Interviewer: This site on bacterial transaldolase mixes greasy side chains, charged groups and exposed strand backbone. How can a 65-residue minibinder suit all three?

The target is: MSGLEDRLADGQGISDIASVASFFVSRVDTVADKQLREKGKEKLTGKAAIANACLAYRHFLEESETDRWQTLLRRGAQVQRPLWASTSTKDPALNDILYVDELIAKDTVNTIPPSTLEAFKDHGRPSEKLLVNLKQADATLKAIADAGIDLNRITTDLIEDGVKKFAVSYSELLQAIDAKIKLIAK

The starting binder, our first template, is: GNKKKKKTFTFIFLYLDAKKKEVDYIEVEVEVDADDDDDDDDAEYMRAFFIAVAALEAELARRQQ

Predicted structure:
Amino acid sequence: MSGLEDRLADGQGISDIASVASFFVSRVDTVADKQLREKGKEKLTGKAAIANACLAYRHFLEESETDRWQTLLRRGAQVQRPLWASTSTKDPALNDILYVDELIAKDTVNTIPPSTLEAFKDHGRPSEKLLVNLKQADATLKAIADAGIDLNRITTDLIEDGVKKFAVSYSELLQAIDAKIKLIAK
Amino acid sequence: GNKKKKKTFTFIFLYLDAKKKEVDYIEVEVEVDADDDDDDDDAEYMRAFFIAVAALEAELARRQQ
Repeated sequence: MSGLEDRLADGQGISDIASVASFFVSRVDTVADKQLREKGKEKLTGKAAIANACLAYRHFLEESETDRWQTLLRRGAQVQRPLWASTSTKDPALNDILYVDELIAKDTVNTIPPSTLEAFKDHGRPSEKLLVNLKQADATLKAIADAGIDLNRITTDLIEDGVKKFAVSYSELLQAIDAKIKLIAK
Repeated sequence: GNKKKKKTFTFIFLYLDAKKKEVDYIEVEVEVDADDDDDDDDAEYMRAFFIAVAALEAELARRQQ
């Protein structure tokens, strides 16, 4: 957001700029579900990633409704879209398109593997189910936290691991991840 | 000799097209130089992913209102 404001202050155009904020999906459940099974909470498996994405989307909606952001939109800015990364299901107990169907919403983008896309074309439903899931996200997150799972730690560790893998080569990667870490740390 | 390989990654980005009220797709192919040491495929994938995200951002700018 501040980069767009700086371009406006310099008299530069902002309508031709698009950006995404990336959020891990299946990797969150991989880590969370292991911990949940260790604590005997198997009924909560398969839920953390979607609930976390719901919170990210709520934050996106809240930010997009601010006066600061609405001013940029009136000047032609494009919203920074949530990007769902790592959306194939690897656990055979989970629905093959779980991380696609459940995450559809306006202004979101899904990084979908080819085989998952074919499954989605076969039996997926293009409805905004993320908004439905948002209604239950707080209860789900509370149940996961009550089970002793530190979801903020899980998501922070995943981001830090990603940064380590690319820190040497790409300054743009570092900037994108740093911005994402600041939003999550709230 | 030198073990120079290129790996091609295909990324498909699914999104909801606001005008059509339908899903749409952006497909990006990324070619990266690969080390013949296969121990770090995740790093090559993530480099390709980040390049693909940059291409996605450019294409979204072109398609979006």

Designer: It lays its first strand along target Asn110 and Ile112, with a helix covering the neighboring surface. Every structure and outcome here is computed, with no experimental test.

Interviewer: Would a candidate with valine in place of binder Ile12, glutamate for Tyr25, leucine for Arg47 and phenylalanine for Leu56 improve on the template?

Designer: No, it's a predicted setback. Glu25 forms a salt bridge with target Lys121 but gives up the ring's contact with Leu117, and Val12 loses target Pro114. New contacts from Leu47 and Phe56 apparently don't compensate.

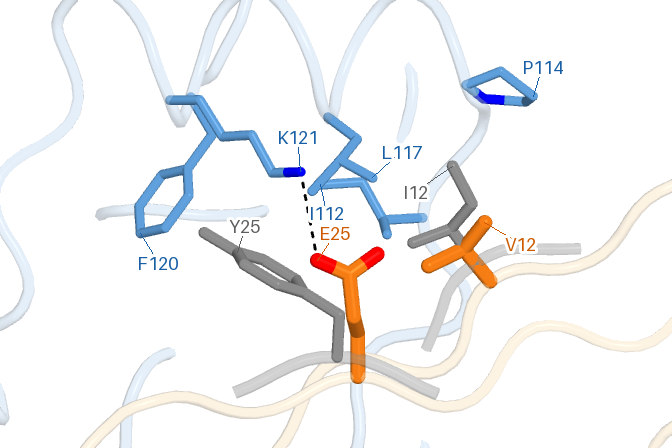
Valine for Ile12 and glutamate for Tyr25 near target Pro114, Leu117 and Lys121, with old side chains gray, new ones orange and target residues blue. In every panel, a dashed line is a polar contact in that particular model; the text goes by what most predictions agree on, which may be fewer bonds.

Interviewer: What do asparagine in place of Phe13 and leucine for Phe49 do to the complex?

Designer: They sharply weaken predicted binding, leaving no reliable pose. Both rings lie against target Leu83 and Thr111 in the template, so removing them together probably strips a shared hydrophobic patch.

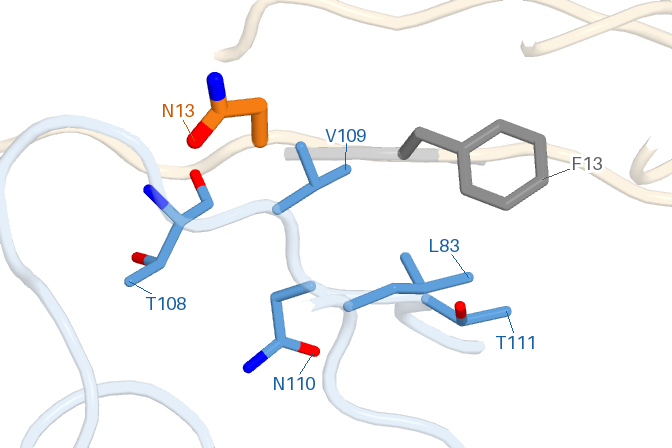
Asparagine for Phe13, overlaid on the template's pose, near target Leu83, Val109 and Thr111.

Interviewer: What's the verdict on valine in place of Phe13, tyrosine for Phe49, valine for Leu56 and lysine for Ala61?

Designer: Unfavorable: weaker predicted binding. Val13 keeps target Val109 but loses Leu83 and Thr111, while Val56 loses Val109. Tyr49 hydrogen-bonds to target Ser22, but the pose shifts, perhaps because the valines fill too little space.

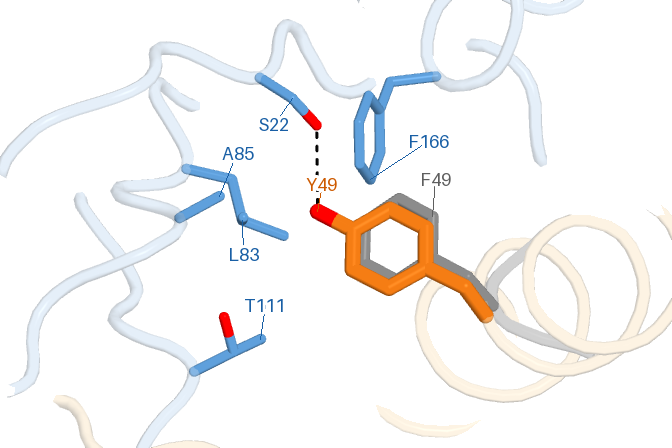
Tyrosine for Phe49 near target Ser22, Leu83 and Thr111, with the old binder overlaid on the new pose.

Interviewer: Would valine in place of Ile12 with lysine for Arg47 be a step up?

Designer: Yes, a predicted improvement, and it becomes the template. Val12 keeps its backbone bond to target Ile112 and here retains Pro114 and Leu117. Lys47 only grazes the target, while binder Phe11 gains target Thr111. Neither substitution earns sole credit.

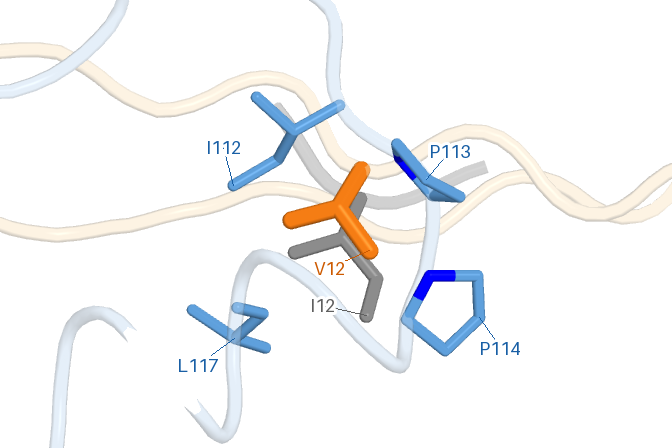
Valine for Ile12 beside target Ile112, Pro114 and Leu117.

Interviewer: How do glutamate in place of Tyr25, phenylalanine for Glu27, and tryptophans for Ala43 and Arg63 affect binding?

Designer: They're predicted to weaken it greatly, and no dependable pose emerges. In the template, Tyr25 touches target Leu117, Lys121 and Ile184, and Glu27 pairs with target Lys182's backbone. Losing the tyrosine may hurt, as may accommodating three bulky rings.

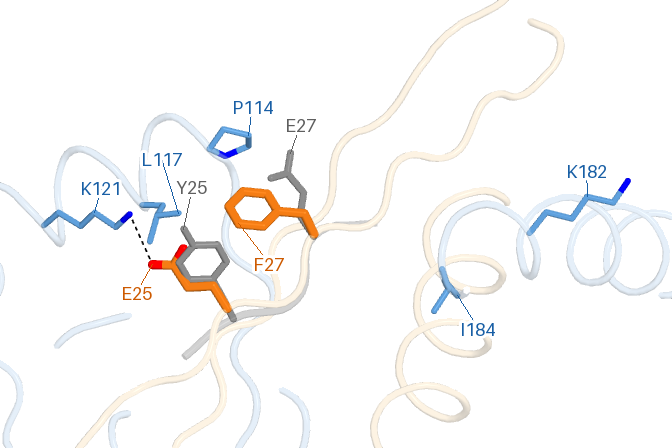
Glutamate for Tyr25 and phenylalanine for Glu27, with target Leu117, Lys121, Lys182 and Ile184.

Interviewer: And the verdict on leucine in place of Val23, histidine for Phe49, tyrosine for Phe50 and arginine for Ala54?

Designer: Favorable: stronger predicted binding, so this is the new template. The longer Leu23 adds target Ile104 to Phe120 and Pro126. His49 trades broader ring contacts for a hydrogen bond to target Thr111. Those gains may explain it, since Tyr50 loses target Phe166 and Arg54 makes no lasting contact.

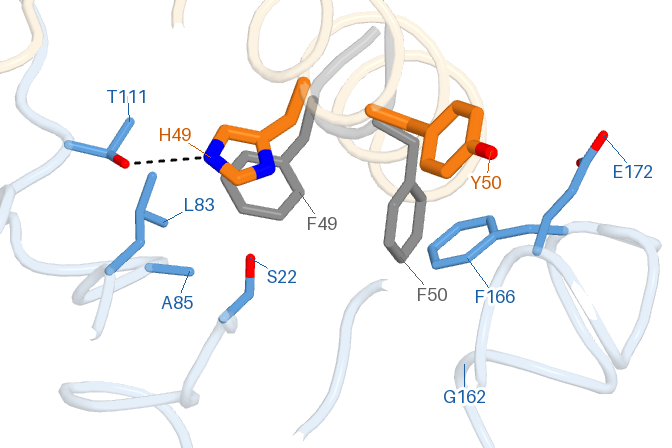
Histidine for Phe49 and tyrosine for Phe50 near target Leu83, Thr111 and Phe166.

Interviewer: Would glutamine in place of Glu27, tyrosine for Leu56, valine for Ala58 and phenylalanine for Leu60 improve matters?

Designer: Yes, the predictions improve, and all four carry forward. Gln27 pairs with target Ile184's backbone. Tyr56 rests on target Val109 and hydrogen-bonds to Arg81, which Phe60 also contacts. Tyrosine's ring and hydroxyl plausibly suit this boundary between greasy and charged surface. Val58 stays clear of the target.

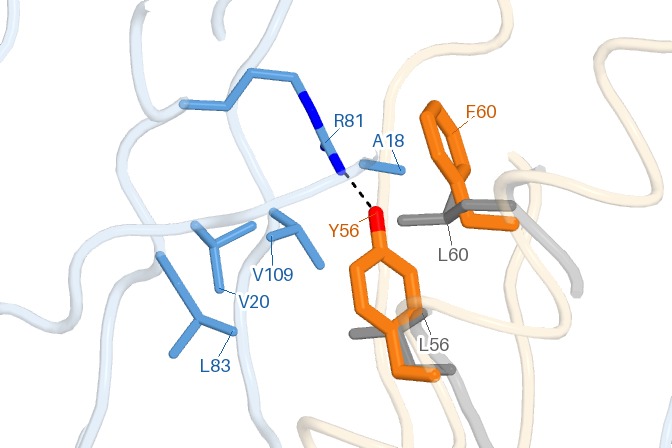
Tyrosine for Leu56 and phenylalanine for Leu60 near target Arg81 and Val109.

Interviewer: What do alanine in place of Arg54 and aspartate for Arg63 do?

Designer: They weaken the modelled complex. The arginines only brush the target, so their own contacts explain little. Binder Tyr56 loses its bond to target Arg81, suggesting an indirect effect.

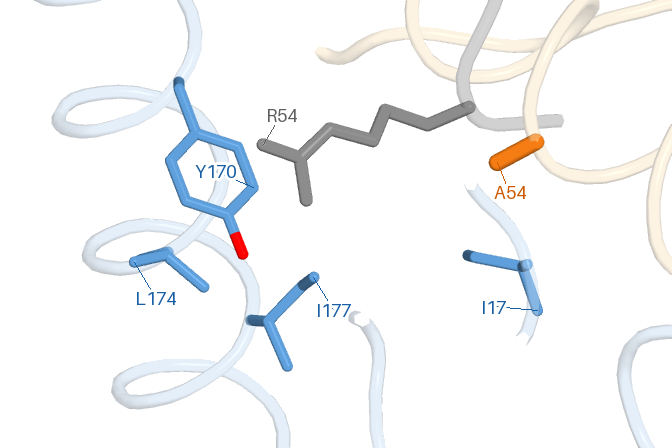
Alanine for Arg54 near target Tyr170, Leu174 and Ile177.

Interviewer: What's the verdict on isoleucines in place of Met46 and Val53, lysine for Glu57 and asparagine for Glu59?

Designer: Unfavorable, with weaker binding expected. Ile53 gains target Val20, but Ile46 exchanges target Phe24 for Lys165. Lys57 loses glutamate's hydrogen bond to the target's Val20 backbone, plausibly because lysine cannot accept one. Tyr56 again releases target Arg81.

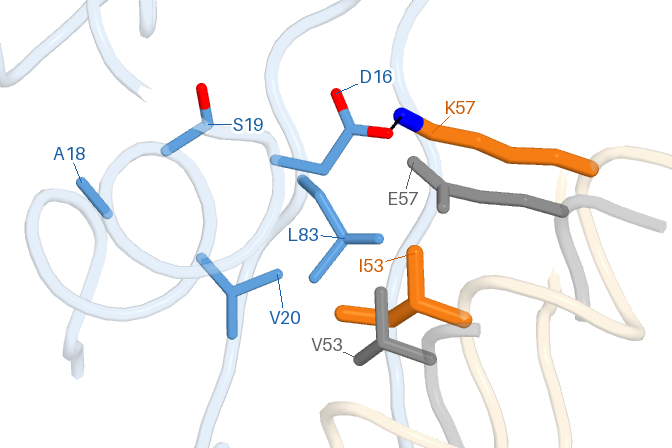
Lysine for Glu57 and isoleucine for Val53 near target Ala18, Val20 and Leu83.

Interviewer: Would glycine in place of Lys3 with glutamate for Asp42 beat the template?

Designer: No, it's predicted to be a lateral change, so the template stays. Position 3 lies off the interface. Glu42 keeps the salt bridge to target Arg27 and loses the one to Lys165, though it still touches that residue.

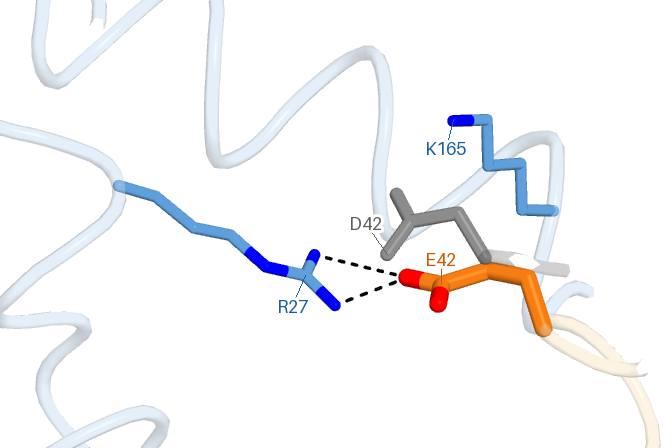
Glutamate for Asp42 beside target Arg27 and Lys165.

Interviewer: What do isoleucine in place of Val28, aspartate for Glu29, histidine for Ala43 and aspartate for Glu59 do to binding?

Designer: They weaken it considerably in the predictions. Glu29's backbone pairing with target Lys182 gives way to a bond between Asp29 and target Lys180, and Ile28 meets target Ile184. Binder Phe11 also loses target Thr111. Disturbed strand pairing may contribute, but the contacts don't explain so large a drop.

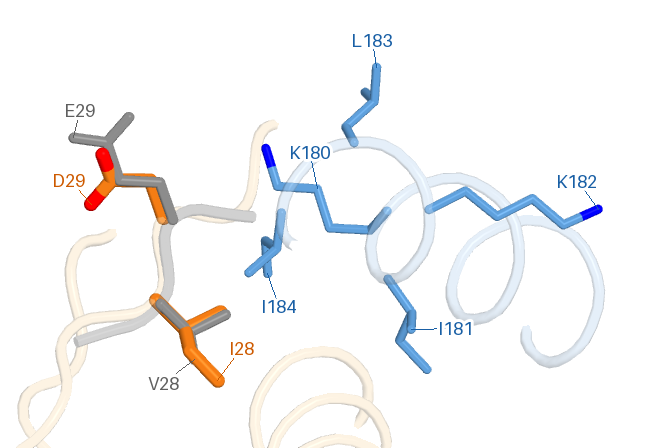
Aspartate for Glu29 and isoleucine for Val28 along target Lys180 to Ile184.

Interviewer: Your verdict on glutamate in place of Asp24 and isoleucine for Val32?

Designer: Indifferent: no real predicted change. Both are conservative substitutions in the second strand. Position 24 makes no lasting target contact, and Ile32 merely skims target Ala179.

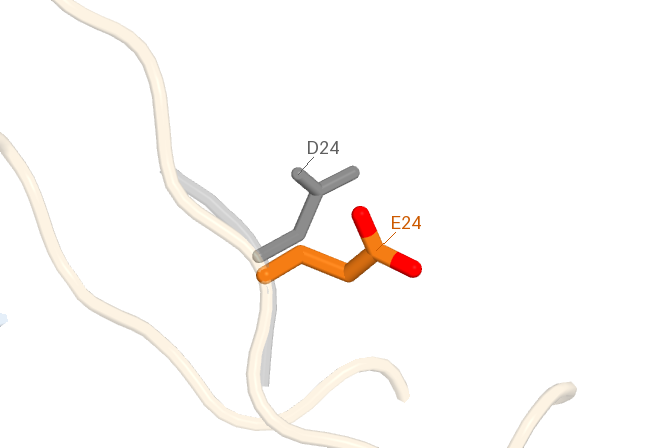
Glutamate for Asp24, with no target residue close enough to draw.

Interviewer: Would valine in place of Lys7 with glutamate for Asp42 be an upgrade?

Designer: No, another lateral move in the predictions. Position 7 stays off the target. Glu42 again keeps target Arg27, now losing Lys165 altogether, which suggests that contact is dispensable here.

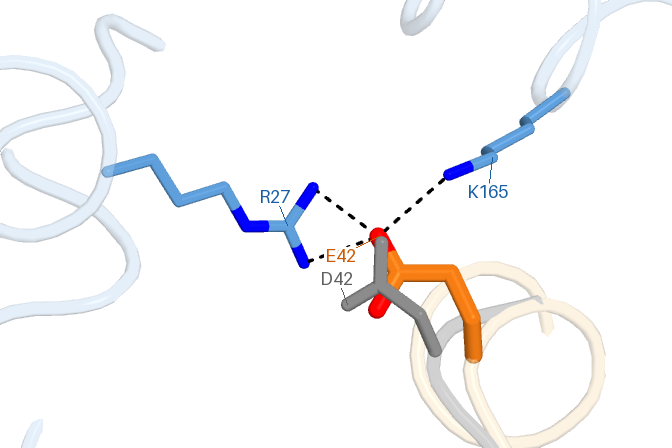
Glutamate for Asp42 near target Arg27 and Lys165.

Interviewer: What do asparagine in place of Leu23 and leucine for Phe60 do to the complex?

Designer: They greatly weaken predicted binding. Polar Asn23 abandons target Ile104, Phe120 and Pro126, a patch likely to prefer hydrocarbon. Leu60 touches target Ala18 instead of Arg81, and binder His49 and Tyr56 lose their hydrogen bonds.

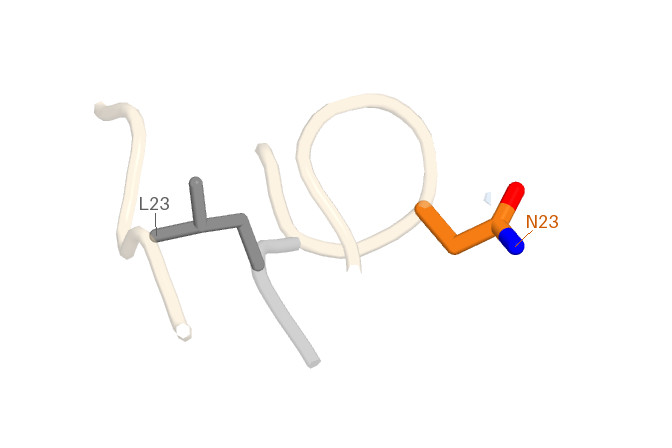
Asparagine for Leu23, with the old binder overlaid on the new pose and no target residue close enough to draw.

Interviewer: What's the verdict on phenylalanine in place of Leu14, lysine for Tyr15, leucine for Val53 and phenylalanine for Glu59?

Designer: Strongly unfavorable for predicted binding. Phe14 reaches further, adding target Val100 and Leu117, and Lys15 keeps Val109. Leu53 and Phe59 gain contacts too. Yet the pose shifts, and binder Leu23 loses target Ile104. The extra bulk may unseat the binder.

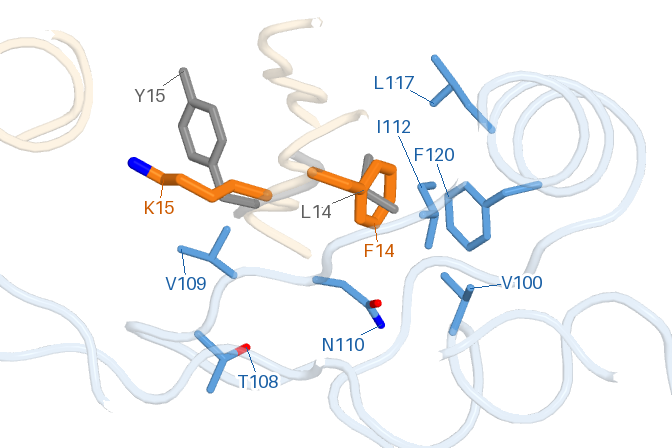
Phenylalanine for Leu14 and lysine for Tyr15 near target Val100, Val109, Ile112 and Phe120.

Interviewer: Which design comes out best?

Designer: The template that gained Gln27, Tyr56, Val58 and Phe60. It's predicted to bind far better than the start, with a confidently modelled interface: GNKKKKKTFTFVFLYLDAKKKELDYIQVEVEVDADDDDDDDDAEYMKAHYIAVRAYEVEFARRQQ

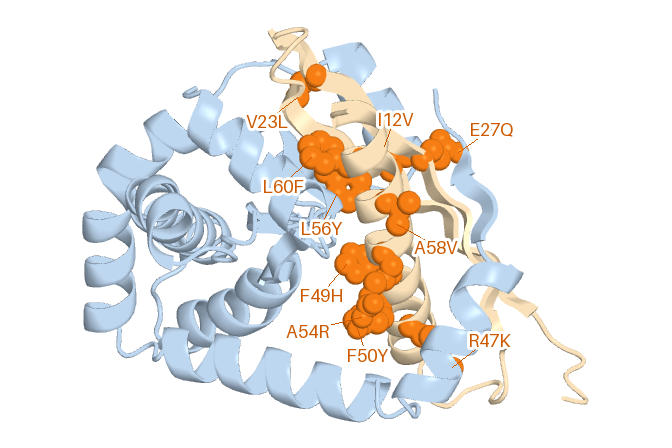
The final complex, with target pale blue, binder pale orange and side chains that differ from the start as orange spheres.

Interviewer: So what does this target want?

Designer: The predictions favor backbone pairing on both binder strands: Val12 and Leu14 with target Ile112 and Asn110, and positions 27, 29 and 31 with target Ile184, Lys182 and Lys180. They favor a ring at 13 over target Leu83, leucine at 23 against target Phe120, and tyrosine at 25 on target Leu117.

Along the helix, they favor an acid at 42 for target Arg27, histidine at 49 for Thr111, glutamate at 57 for Val20's backbone, and Tyr56 and Phe60 around Arg81. In this final model, binder Tyr50 and Ile51 also cover target Leu173.

They argue against small or polar replacements at 13, polar ones at 23 and 25, charge reversal at 57 and possibly extra bulk at 14. Since the substitutions come in groups, each preference remains an inference.